# Editing a nanobody against a phage protein from Eubacterium

The starting design was a 112-residue nanobody set against a phage protein from Eubacterium, or possibly one domain of it. All structures and binding outcomes here were predicted by computation, and none was measured.

Target sequence: MNIEVKIVEYLNKNGFKAYANVPSDRPNSFVTVERTGGSNDSVVIDRPTVAIQAWADKRLSASELAYSIRDALIGMVSEVNICKVSINSIYNYPDPESGSNRYQLVVDFVTT

Starting nanobody: EVQLVESGGGLVQAGGSLRLSCVASGITVSTDRLAWYRQPPGNERDWVATIISDIIFYADSVKGRFTVSRDNAKNTLYLQMNSLEPEDTATYYCWDFRNNIWGQGTLVTVSS

This is the structural model for those sequences.
Amino acid sequence: MNIEVKIVEYLNKNGFKAYANVPSDRPNSFVTVERTGGSNDSVVIDRPTVAIQAWADKRLSASELAYSIRDALIGMVSEVNICKVSINSIYNYPDPESGSNRYQLVVDFVTT
Amino acid sequence: EVQLVESGGGLVQAGGSLRLSCVASGITVSTDRLAWYRQPPGNERDWVATIISDIIFYADSVKGRFTVSRDNAKNTLYLQMNSLEPEDTATYYCWDFRNNIWGQGTLVTVSS
Repeated sequence: MNIEVKIVEYLNKNGFKAYANVPSDRPNSFVTVERTGGSNDSVVIDRPTVAIQAWADKRLSASELAYSIRDALIGMVSEVNICKVSINSIYNYPDPESGSNRYQLVVDFVTT
Repeated sequence: EVQLVESGGGLVQAGGSLRLSCVASGITVSTDRLAWYRQPPGNERDWVATIISDIIFYADSVKGRFTVSRDNAKNTLYLQMNSLEPEDTATYYCWDFRNNIWGQGTLVTVSS
């Protein structure tokens, strides 16, 4: 499975605006999803590490969005082929080029 | 006990407007993640809008026509629906994510 596509679809069904790339017509608040690493144990089992970024107009709004994403992602264990969801970390992560307010979640998955 | 009670539904002609209310008890509207969903007759429940802190997300199908707001003094979430079309006919629900509590729904019928 493509874990980035699965996460984007799940978040969009659950009341967020998520994208695989920063959109060119950038909204004031949105979510981006990018696989940053992980390992494949076999052709059946994958262990992706995913960065999920909460973008907002204000730092504390980005923080609140990140915690809301965390709560939604924990529910992903009910999805087909999602075996485990582990929230590794959540932290302030402003965009260095623009200075835009952003929080990042690092999330470890086990998928089949 | 957490309760959500929707009201304001009714029959309206296409192009018309309605305002739905969701009165909450046992939670605080200003601090909880709340959403509007709708269920068209014979179909699945669809996401409409979400409010998280000062962030509001809208489904593409309603963006520009529907507006979410809240009145903290009345502990009430609103959905202002403008430019209504027959495709907006549905039972509208408010939903509290934290407690996984739905209201009873309020029926909106848009005639052509």

Residues are numbered sequentially along each chain, not by an antibody scheme. The nanobody leaned mostly on CDR2. Its Ile52, Ile55 and Phe57 covered a patch that included the target's Phe16, Ser29, Phe30 and Leu65, while its Ser53 and Asp54 met the target's Glu64, Lys58 and Ser61.

Along the target's Gly15 to Lys17 stretch, the binder's Thr50 and Tyr58 made backbone hydrogen bonds, framework Trp47 rested on the glycine, and framework Asp60 formed a salt bridge with the lysine. Arg33 of CDR1 and Phe97 of CDR3 reached the target helix bearing Ser68 and Asp71.

## 1. Ile52 to Ser and Ile55 to Val

In CDR2, Ile52 had touched target Phe16 and Ser68, and Ile55 had touched target Ser29, Ser61 and Leu65. Predicted affinity fell sharply, and the variant could not be placed reliably. Both edits removed nonpolar bulk, which may have left the patch poorly covered.

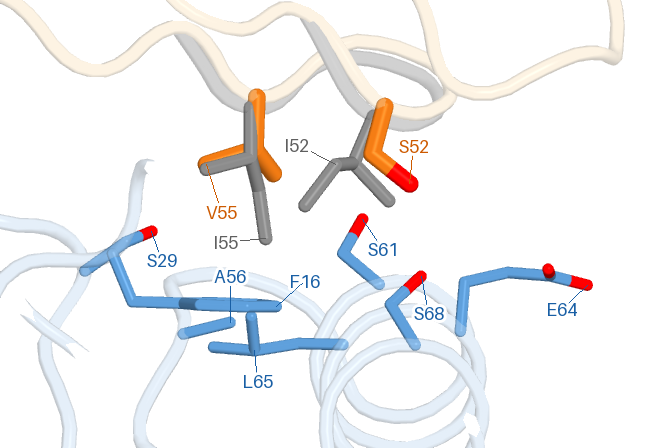
Ile52 to Ser and Ile55 to Val, overlaid on the earlier pose near target Phe16, Leu65 and Ser68, with old side chains gray, new ones orange and target residues blue. These views use one predicted model apiece and draw its polar contacts as dashes; a bond that most other predictions lack is treated as absent in the text.

## 2. Asp54 to Gln and Phe57 to Tyr

Asp54 had formed a salt bridge with target Lys58 and a hydrogen bond with target Ser61. Phe57 had nestled among target Phe16, Lys17, Ser29, Phe30 and Leu65. The pair was predicted to weaken binding greatly, and no dependable pose emerged. Either the lost charge or the added hydroxyl could have been responsible.

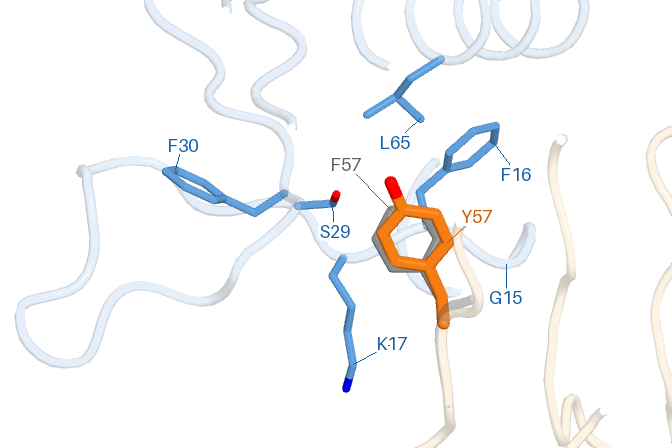
Phe57 to Tyr, overlaid on the earlier pose among target Phe16, Phe30 and Leu65.

## 3. Phe57 to Glu

This edit put an acid in place of the ring that lay against target Phe16, Phe30 and Leu65. Predicted binding was severely reduced, leaving the pose uncertain. A carboxylate is costly to strip of water, and these largely nonpolar neighbours probably offered little in return.

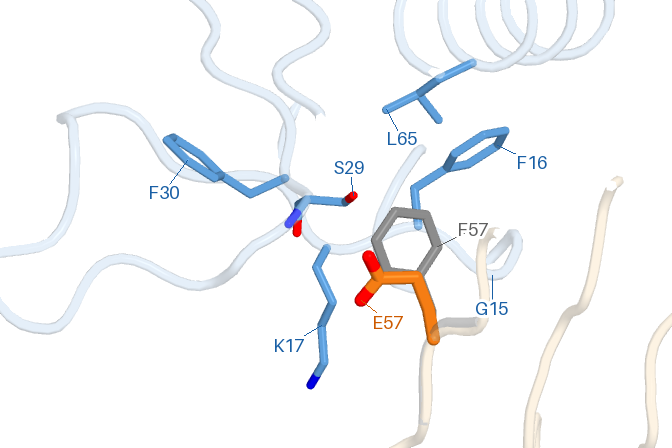
Phe57 to Glu, overlaid on the earlier pose beside target Phe16, Lys17 and Phe30.

## 4. Arg33 to Tyr and Tyr58 to Met

Arg33 had rested on target Ser68 and hydrogen-bonded to its backbone, while Tyr58 had bonded through its own backbone to target Lys17. Predicted affinity decreased. Met58 kept that bond, and Tyr33 touched target Phe16 and Ser68 but bonded to the backbone of target Asn14 instead. The altered contacts suggest position 33 as the cause, though it was not edited alone.

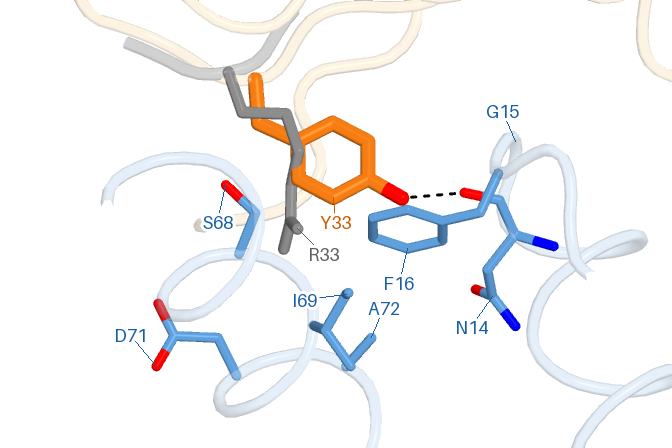
Arg33 to Tyr, with target Asn14, Phe16 and Ser68.

## 5. Tyr58 to Gln and Phe97 to His

Tyr58 had supplied the backbone bond to target Lys17, and Phe97 in CDR3 had leaned on target Asp71. Predicted binding was essentially unchanged, and the starting nanobody remained the best design so far. Both contacts survived, plausibly because one needed no particular side chain and histidine offered another flat ring for the other.

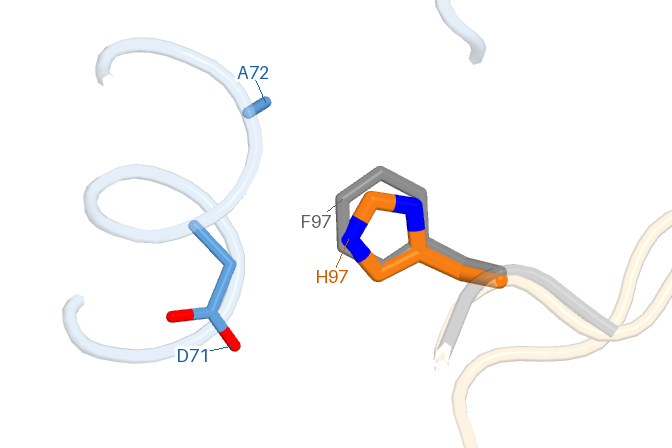
Phe97 to His, beside target Asp71 and Ala72.

## 6. Ile52 to Leu and Asp54 to Asn

Ile52 had contacted target Phe16 and Ser68, and Asp54 had paired with target Lys58 and Ser61. These edits were predicted to diminish binding drastically, with no trustworthy placement. Although both preserved size, leucine moved a branch point and asparagine removed a charge, and either may have mattered.

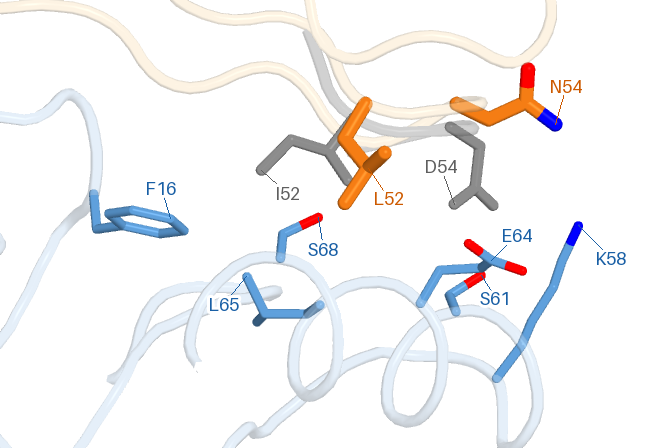
Ile52 to Leu and Asp54 to Asn, overlaid on the earlier pose near target Phe16, Lys58 and Ser61.

## 7. Arg33 to Val and Asp54 to Tyr

Arg33 had bonded to the backbone of target Ser68, and Asp54 to target Lys58 and Ser61. Predicted affinity fell steeply, and the binding geometry was unresolved. Valine has no side-chain hydrogen-bond donor and tyrosine no charge, so two polar anchors were probably lost together.

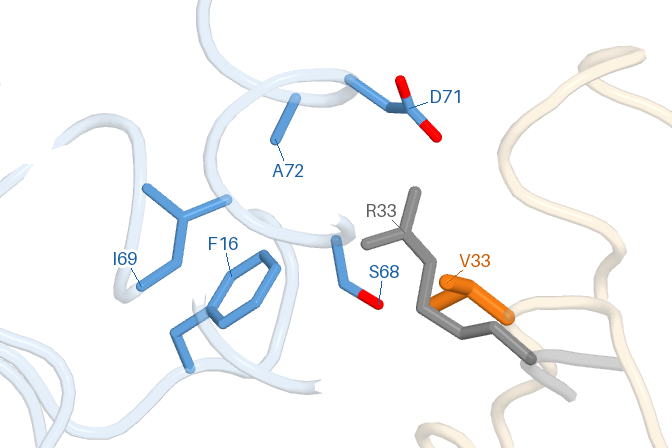
Arg33 to Val, near target Phe16, Ser68 and Asp71.

## 8. Tyr58 to Asn

The binder's Tyr58 had engaged target Lys17 through a main-chain hydrogen bond. With asparagine there, predicted affinity held about level, and the edit was not kept. The bond persisted, suggesting that the tyrosine ring had contributed little.

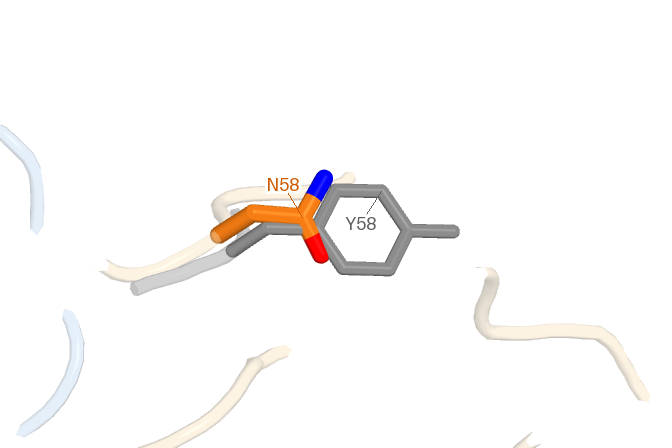
Tyr58 to Asn, with no target residue close enough to be drawn.

## 9. Phe57 to Tyr

Here the ring surrounded by target Phe16, Lys17, Ser29, Phe30 and Leu65 gained a hydroxyl, with no accompanying edit. Predicted binding was greatly reduced, and no reliable pose was found. The pocket seemed to lack room or a polar partner for the extra group. This edit alone could account for the outcome of design 2.

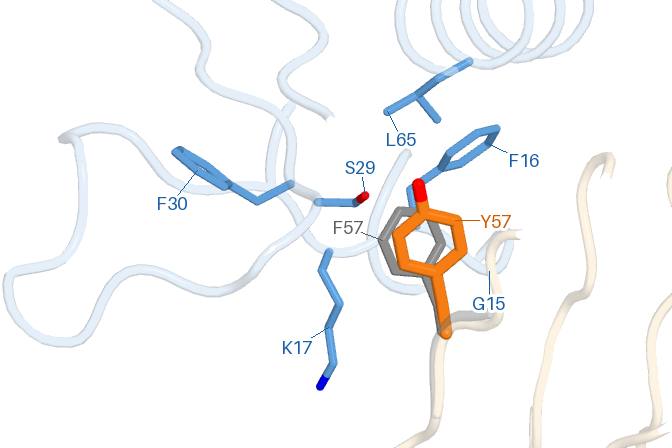
Phe57 to Tyr, overlaid on the earlier pose with target Ser29, Phe30 and Leu65.

## 10. Ser53 to Leu

Ser53 in CDR2 had lain against target Glu64. The edit was predicted to strengthen binding, and this became the best design so far. Leu53 touched the same glutamate, perhaps covering the nonpolar stem of its side chain more fully. The loop's fit also shifted: Ile55 gained contact with target Ala56, while Ile52 lost target Phe16 and Ser68.

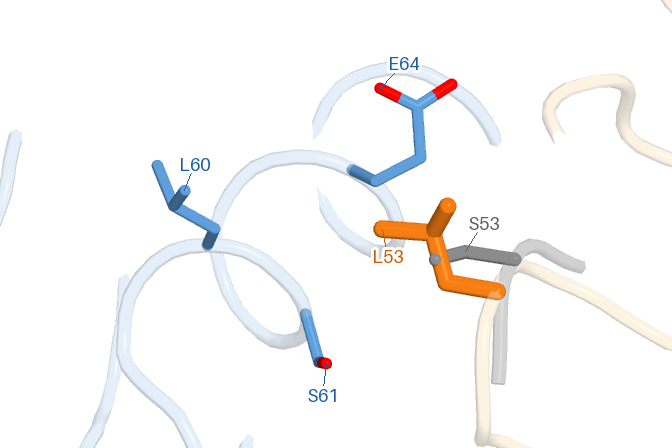
Ser53 to Leu, beside target Leu60, Ser61 and Glu64.

## 11. Leu53 to Asp and Phe97 to Val

The new Leu53 had rested on target Glu64, and Phe97 by now only grazed target Phe16. Predicted affinity decreased sharply, and the variant had no credible pose. Repulsion between Asp53 and the target's glutamate is a likely reason, although a cost from Val97 cannot be excluded.

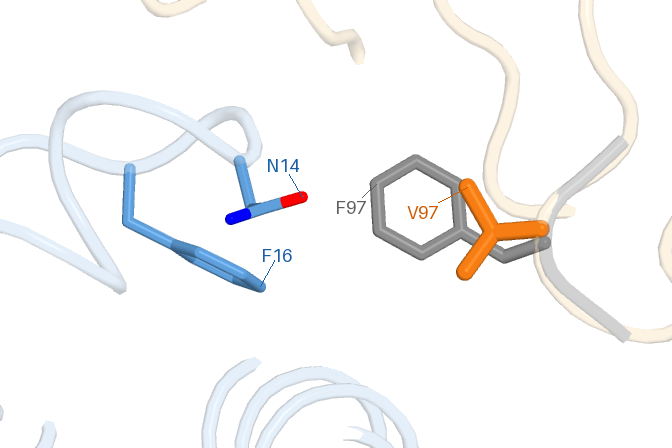
Phe97 to Val, overlaid on the earlier pose near target Asn14 and Phe16.

## 12. Tyr58 to Ile and Phe97 to Gln

In the Leu53 design, Tyr58 had kept its backbone bond to target Lys17, and Phe97 had made only glancing contact with target Phe16. Predicted affinity rose markedly, and both edits were carried forward in the new best design so far.

Ile58 retained the backbone bond. Gln97 settled against target Ser68 and hydrogen-bonded to both its side chain and its backbone, while the binder's Arg33 gained contact with target Tyr67. An amide suits such a polar helix surface, which makes Gln97 the more plausible contributor, but neither edit was isolated.

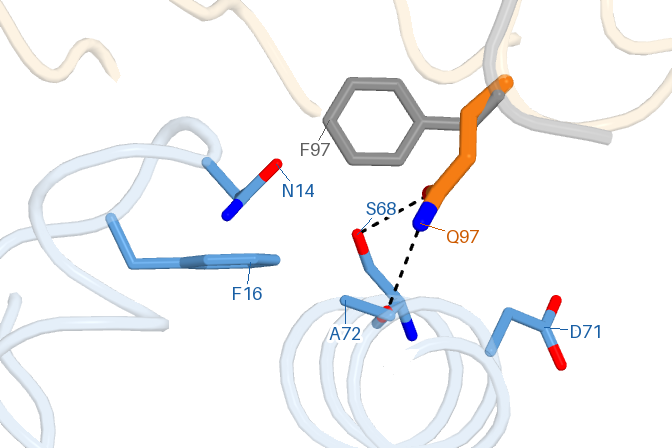
Phe97 to Gln, with target Ser68, Asp71 and Ala72.

## 13. Arg33 to Met and Phe57 to Met

By this stage Arg33 had formed salt bridges with target Glu64 and Asp71 and lay along target Tyr67 and Ser68. Phe57 still filled its pocket. The two methionines were predicted to weaken binding greatly.

Met33 touched target Gly15 and Phe16 instead, and Met57 kept only target Phe16 and Lys17. The binder's Gln97 lost a hydrogen bond to target Ser68, and its Arg98 lost a salt bridge to target Glu64. New bonds from binder Tyr37 to the backbone of target Lys13 and Gly15 apparently could not offset this weaker hold on the helix.

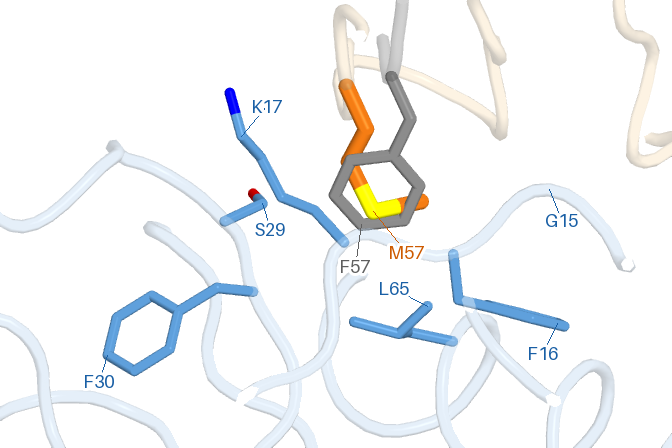
Phe57 to Met, among target Phe16, Lys17, Phe30 and Leu65.

## 14. Ile52 to Phe

In the best design so far, Ile52 had touched target Glu64. Predicted binding was much reduced by the edit. Phe52 reached target Glu64 and Ser68, but the binder's Arg33 gave up target Glu64, Tyr67 and Ser68 for target Asn14, Gly15 and Phe16. The larger ring probably crowded the arginine out of place.

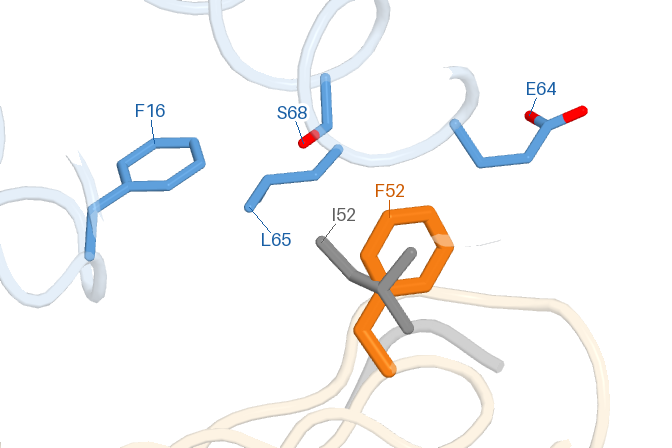
Ile52 to Phe, near target Glu64, Leu65 and Ser68.

## 15. Ile52 to Thr

The same isoleucine, next to target Glu64, was exchanged for a smaller, polar residue that also branches near the backbone. Predicted affinity fell a long way, and no pose could be trusted. Ile52's limited direct contact does not explain so large a loss. Taken with the other edits here, it suggests a need for isoleucine's particular shape and nonpolar surface.

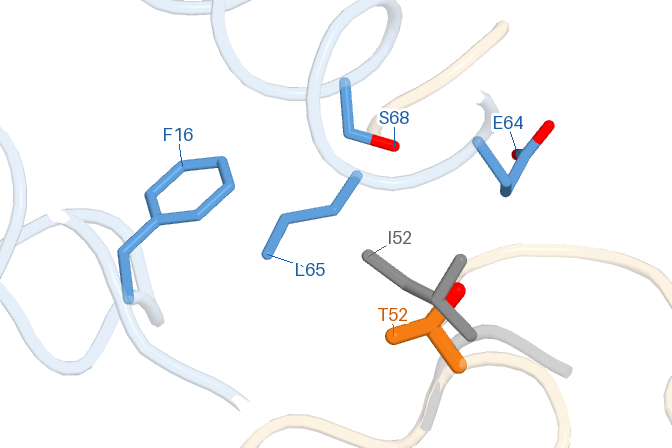
Ile52 to Thr, near target Phe16, Glu64 and Leu65.

## 16. Ile55 to Val and Ile58 to Glu

Ile55 had spanned target Ser29, Ala56, Ser61 and Leu65, and Ile58 had made the backbone bond to target Lys17. Predicted binding stayed about the same, so neither edit was adopted. Val55 kept only target Ser29, Glu58 just brushed target Lys17, and the binder's Trp47 gained contact with that lysine. Both positions seemed tolerant, which hints that Ser52 was the costlier edit in design 1.

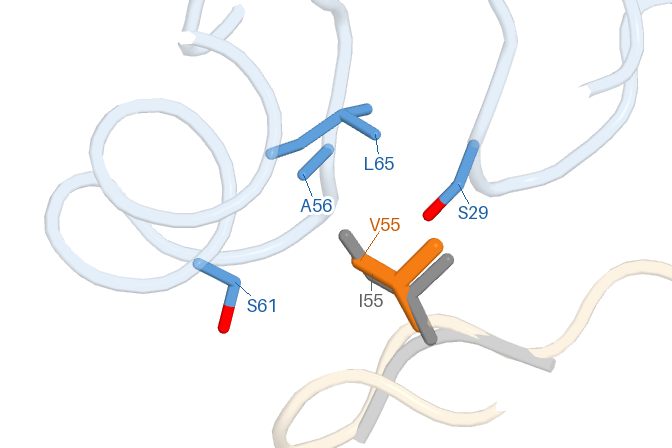
Ile55 to Val, with target Ser29, Ala56, Ser61 and Leu65.

## 17. Gln97 to Ile and Arg98 to Gln

In CDR3, Gln97 had hydrogen-bonded to target Ser68, and Arg98 had formed a salt bridge with target Glu64. The edits were predicted to diminish binding severely. Neither new residue held a lasting contact with the target. Removing the amide at one position and the charge at the next probably released CDR3 from the helix.

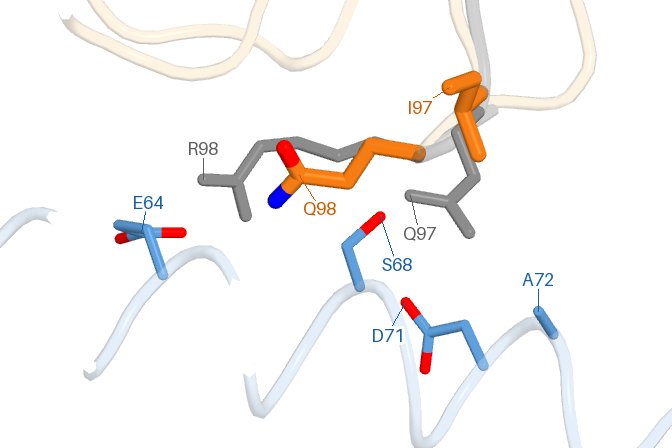
Gln97 to Ile and Arg98 to Gln, near target Glu64, Ser68 and Asp71.

## 18. Leu53 to Phe and Asp54 to Glu

Leu53 had lain on target Glu64, and Asp54 had hydrogen-bonded to target Ser61. Predicted affinity decreased. Phe53 touched target Leu60, Ser61 and Glu64, Glu54 traded the serine bond for a salt bridge with target Lys58, and Ile52 gained target Leu65 and Ser68. These added contacts do not explain the decline, though the larger side chains may have strained the loop.

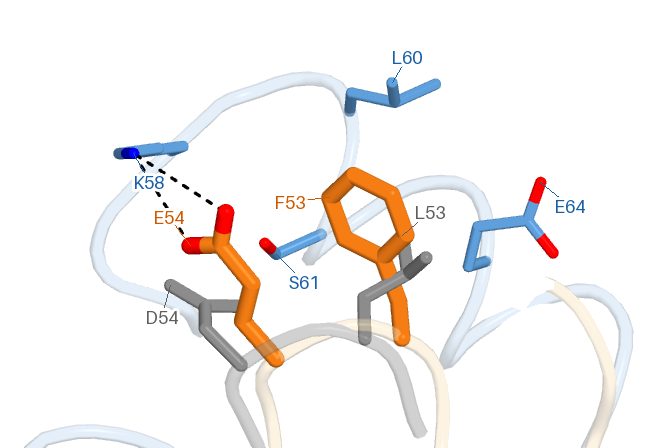
Leu53 to Phe and Asp54 to Glu, beside target Lys58, Leu60, Ser61 and Glu64.

## 19. Arg33 to Gly and Phe57 to Val

Arg33 had bridged target Glu64 and Asp71, and Phe57 had occupied the pocket by target Phe16, Phe30 and Leu65. Predicted binding was drastically reduced, and the variant could not be positioned with confidence. Glycine removed the charged side chain, and valine was probably too small for the pocket.

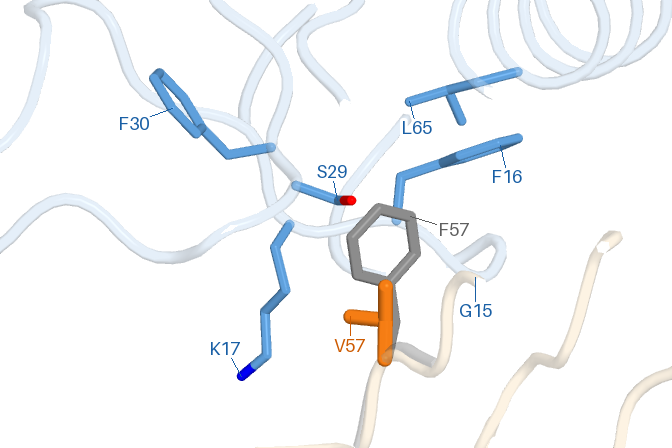
Phe57 to Val, overlaid on the earlier pose among target Phe16, Phe30 and Leu65.

## The final design

Design 12 was the best overall, carrying Ser53 to Leu, Tyr58 to Ile and Phe97 to Gln. Its predicted binding was greatly improved over the start, and its interface was modelled with confidence.

Final nanobody: EVQLVESGGGLVQAGGSLRLSCVASGITVSTDRLAWYRQPPGNERDWVATIILDIIFIADSVKGRFTVSRDNAKNTLYLQMNSLEPEDTATYYCWDQRNNIWGQGTLVTVSS

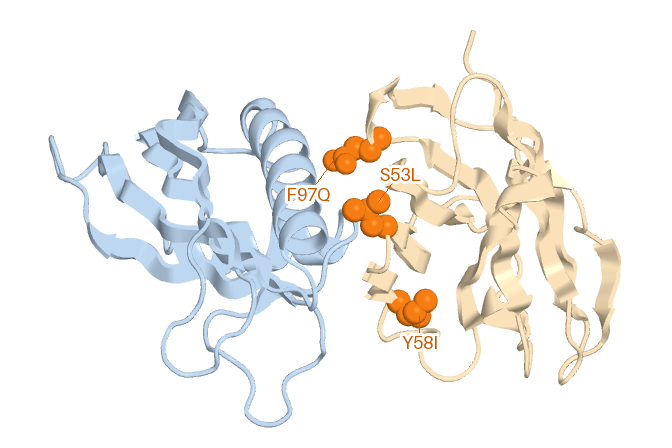
The whole final complex, with the target pale blue, the binder pale orange and the side chains that differ from the start as orange spheres.

## What this target wants from a binder

The predictions favored a closely fitted nonpolar CDR2. Binder position 57 wanted phenylalanine against target Phe16, Phe30 and Leu65, and position 52 wanted isoleucine, with single replacements at either proving very costly. At position 53, leucine suited target Glu64 better than serine did.

On the target helix, the predictions favored positive charges and hydrogen-bonding groups: binder Arg33 for target Glu64 and Asp71, Arg98 for target Glu64, and Gln97 for target Ser68. They also favored keeping Asp54 near target Ser61. The evidence for these four binder residues came only from paired edits.

Binder position 58 worked through its backbone and accepted varied side chains, and position 55 appeared to tolerate valine. Trp47, Thr50 and Asp60 held target Gly15 and Lys17 but were never edited.

The predictions argued against a hydroxyl or an acid at position 57, a bulkier or more polar residue at 52, removing the arginines and, less certainly, an acid facing target Glu64.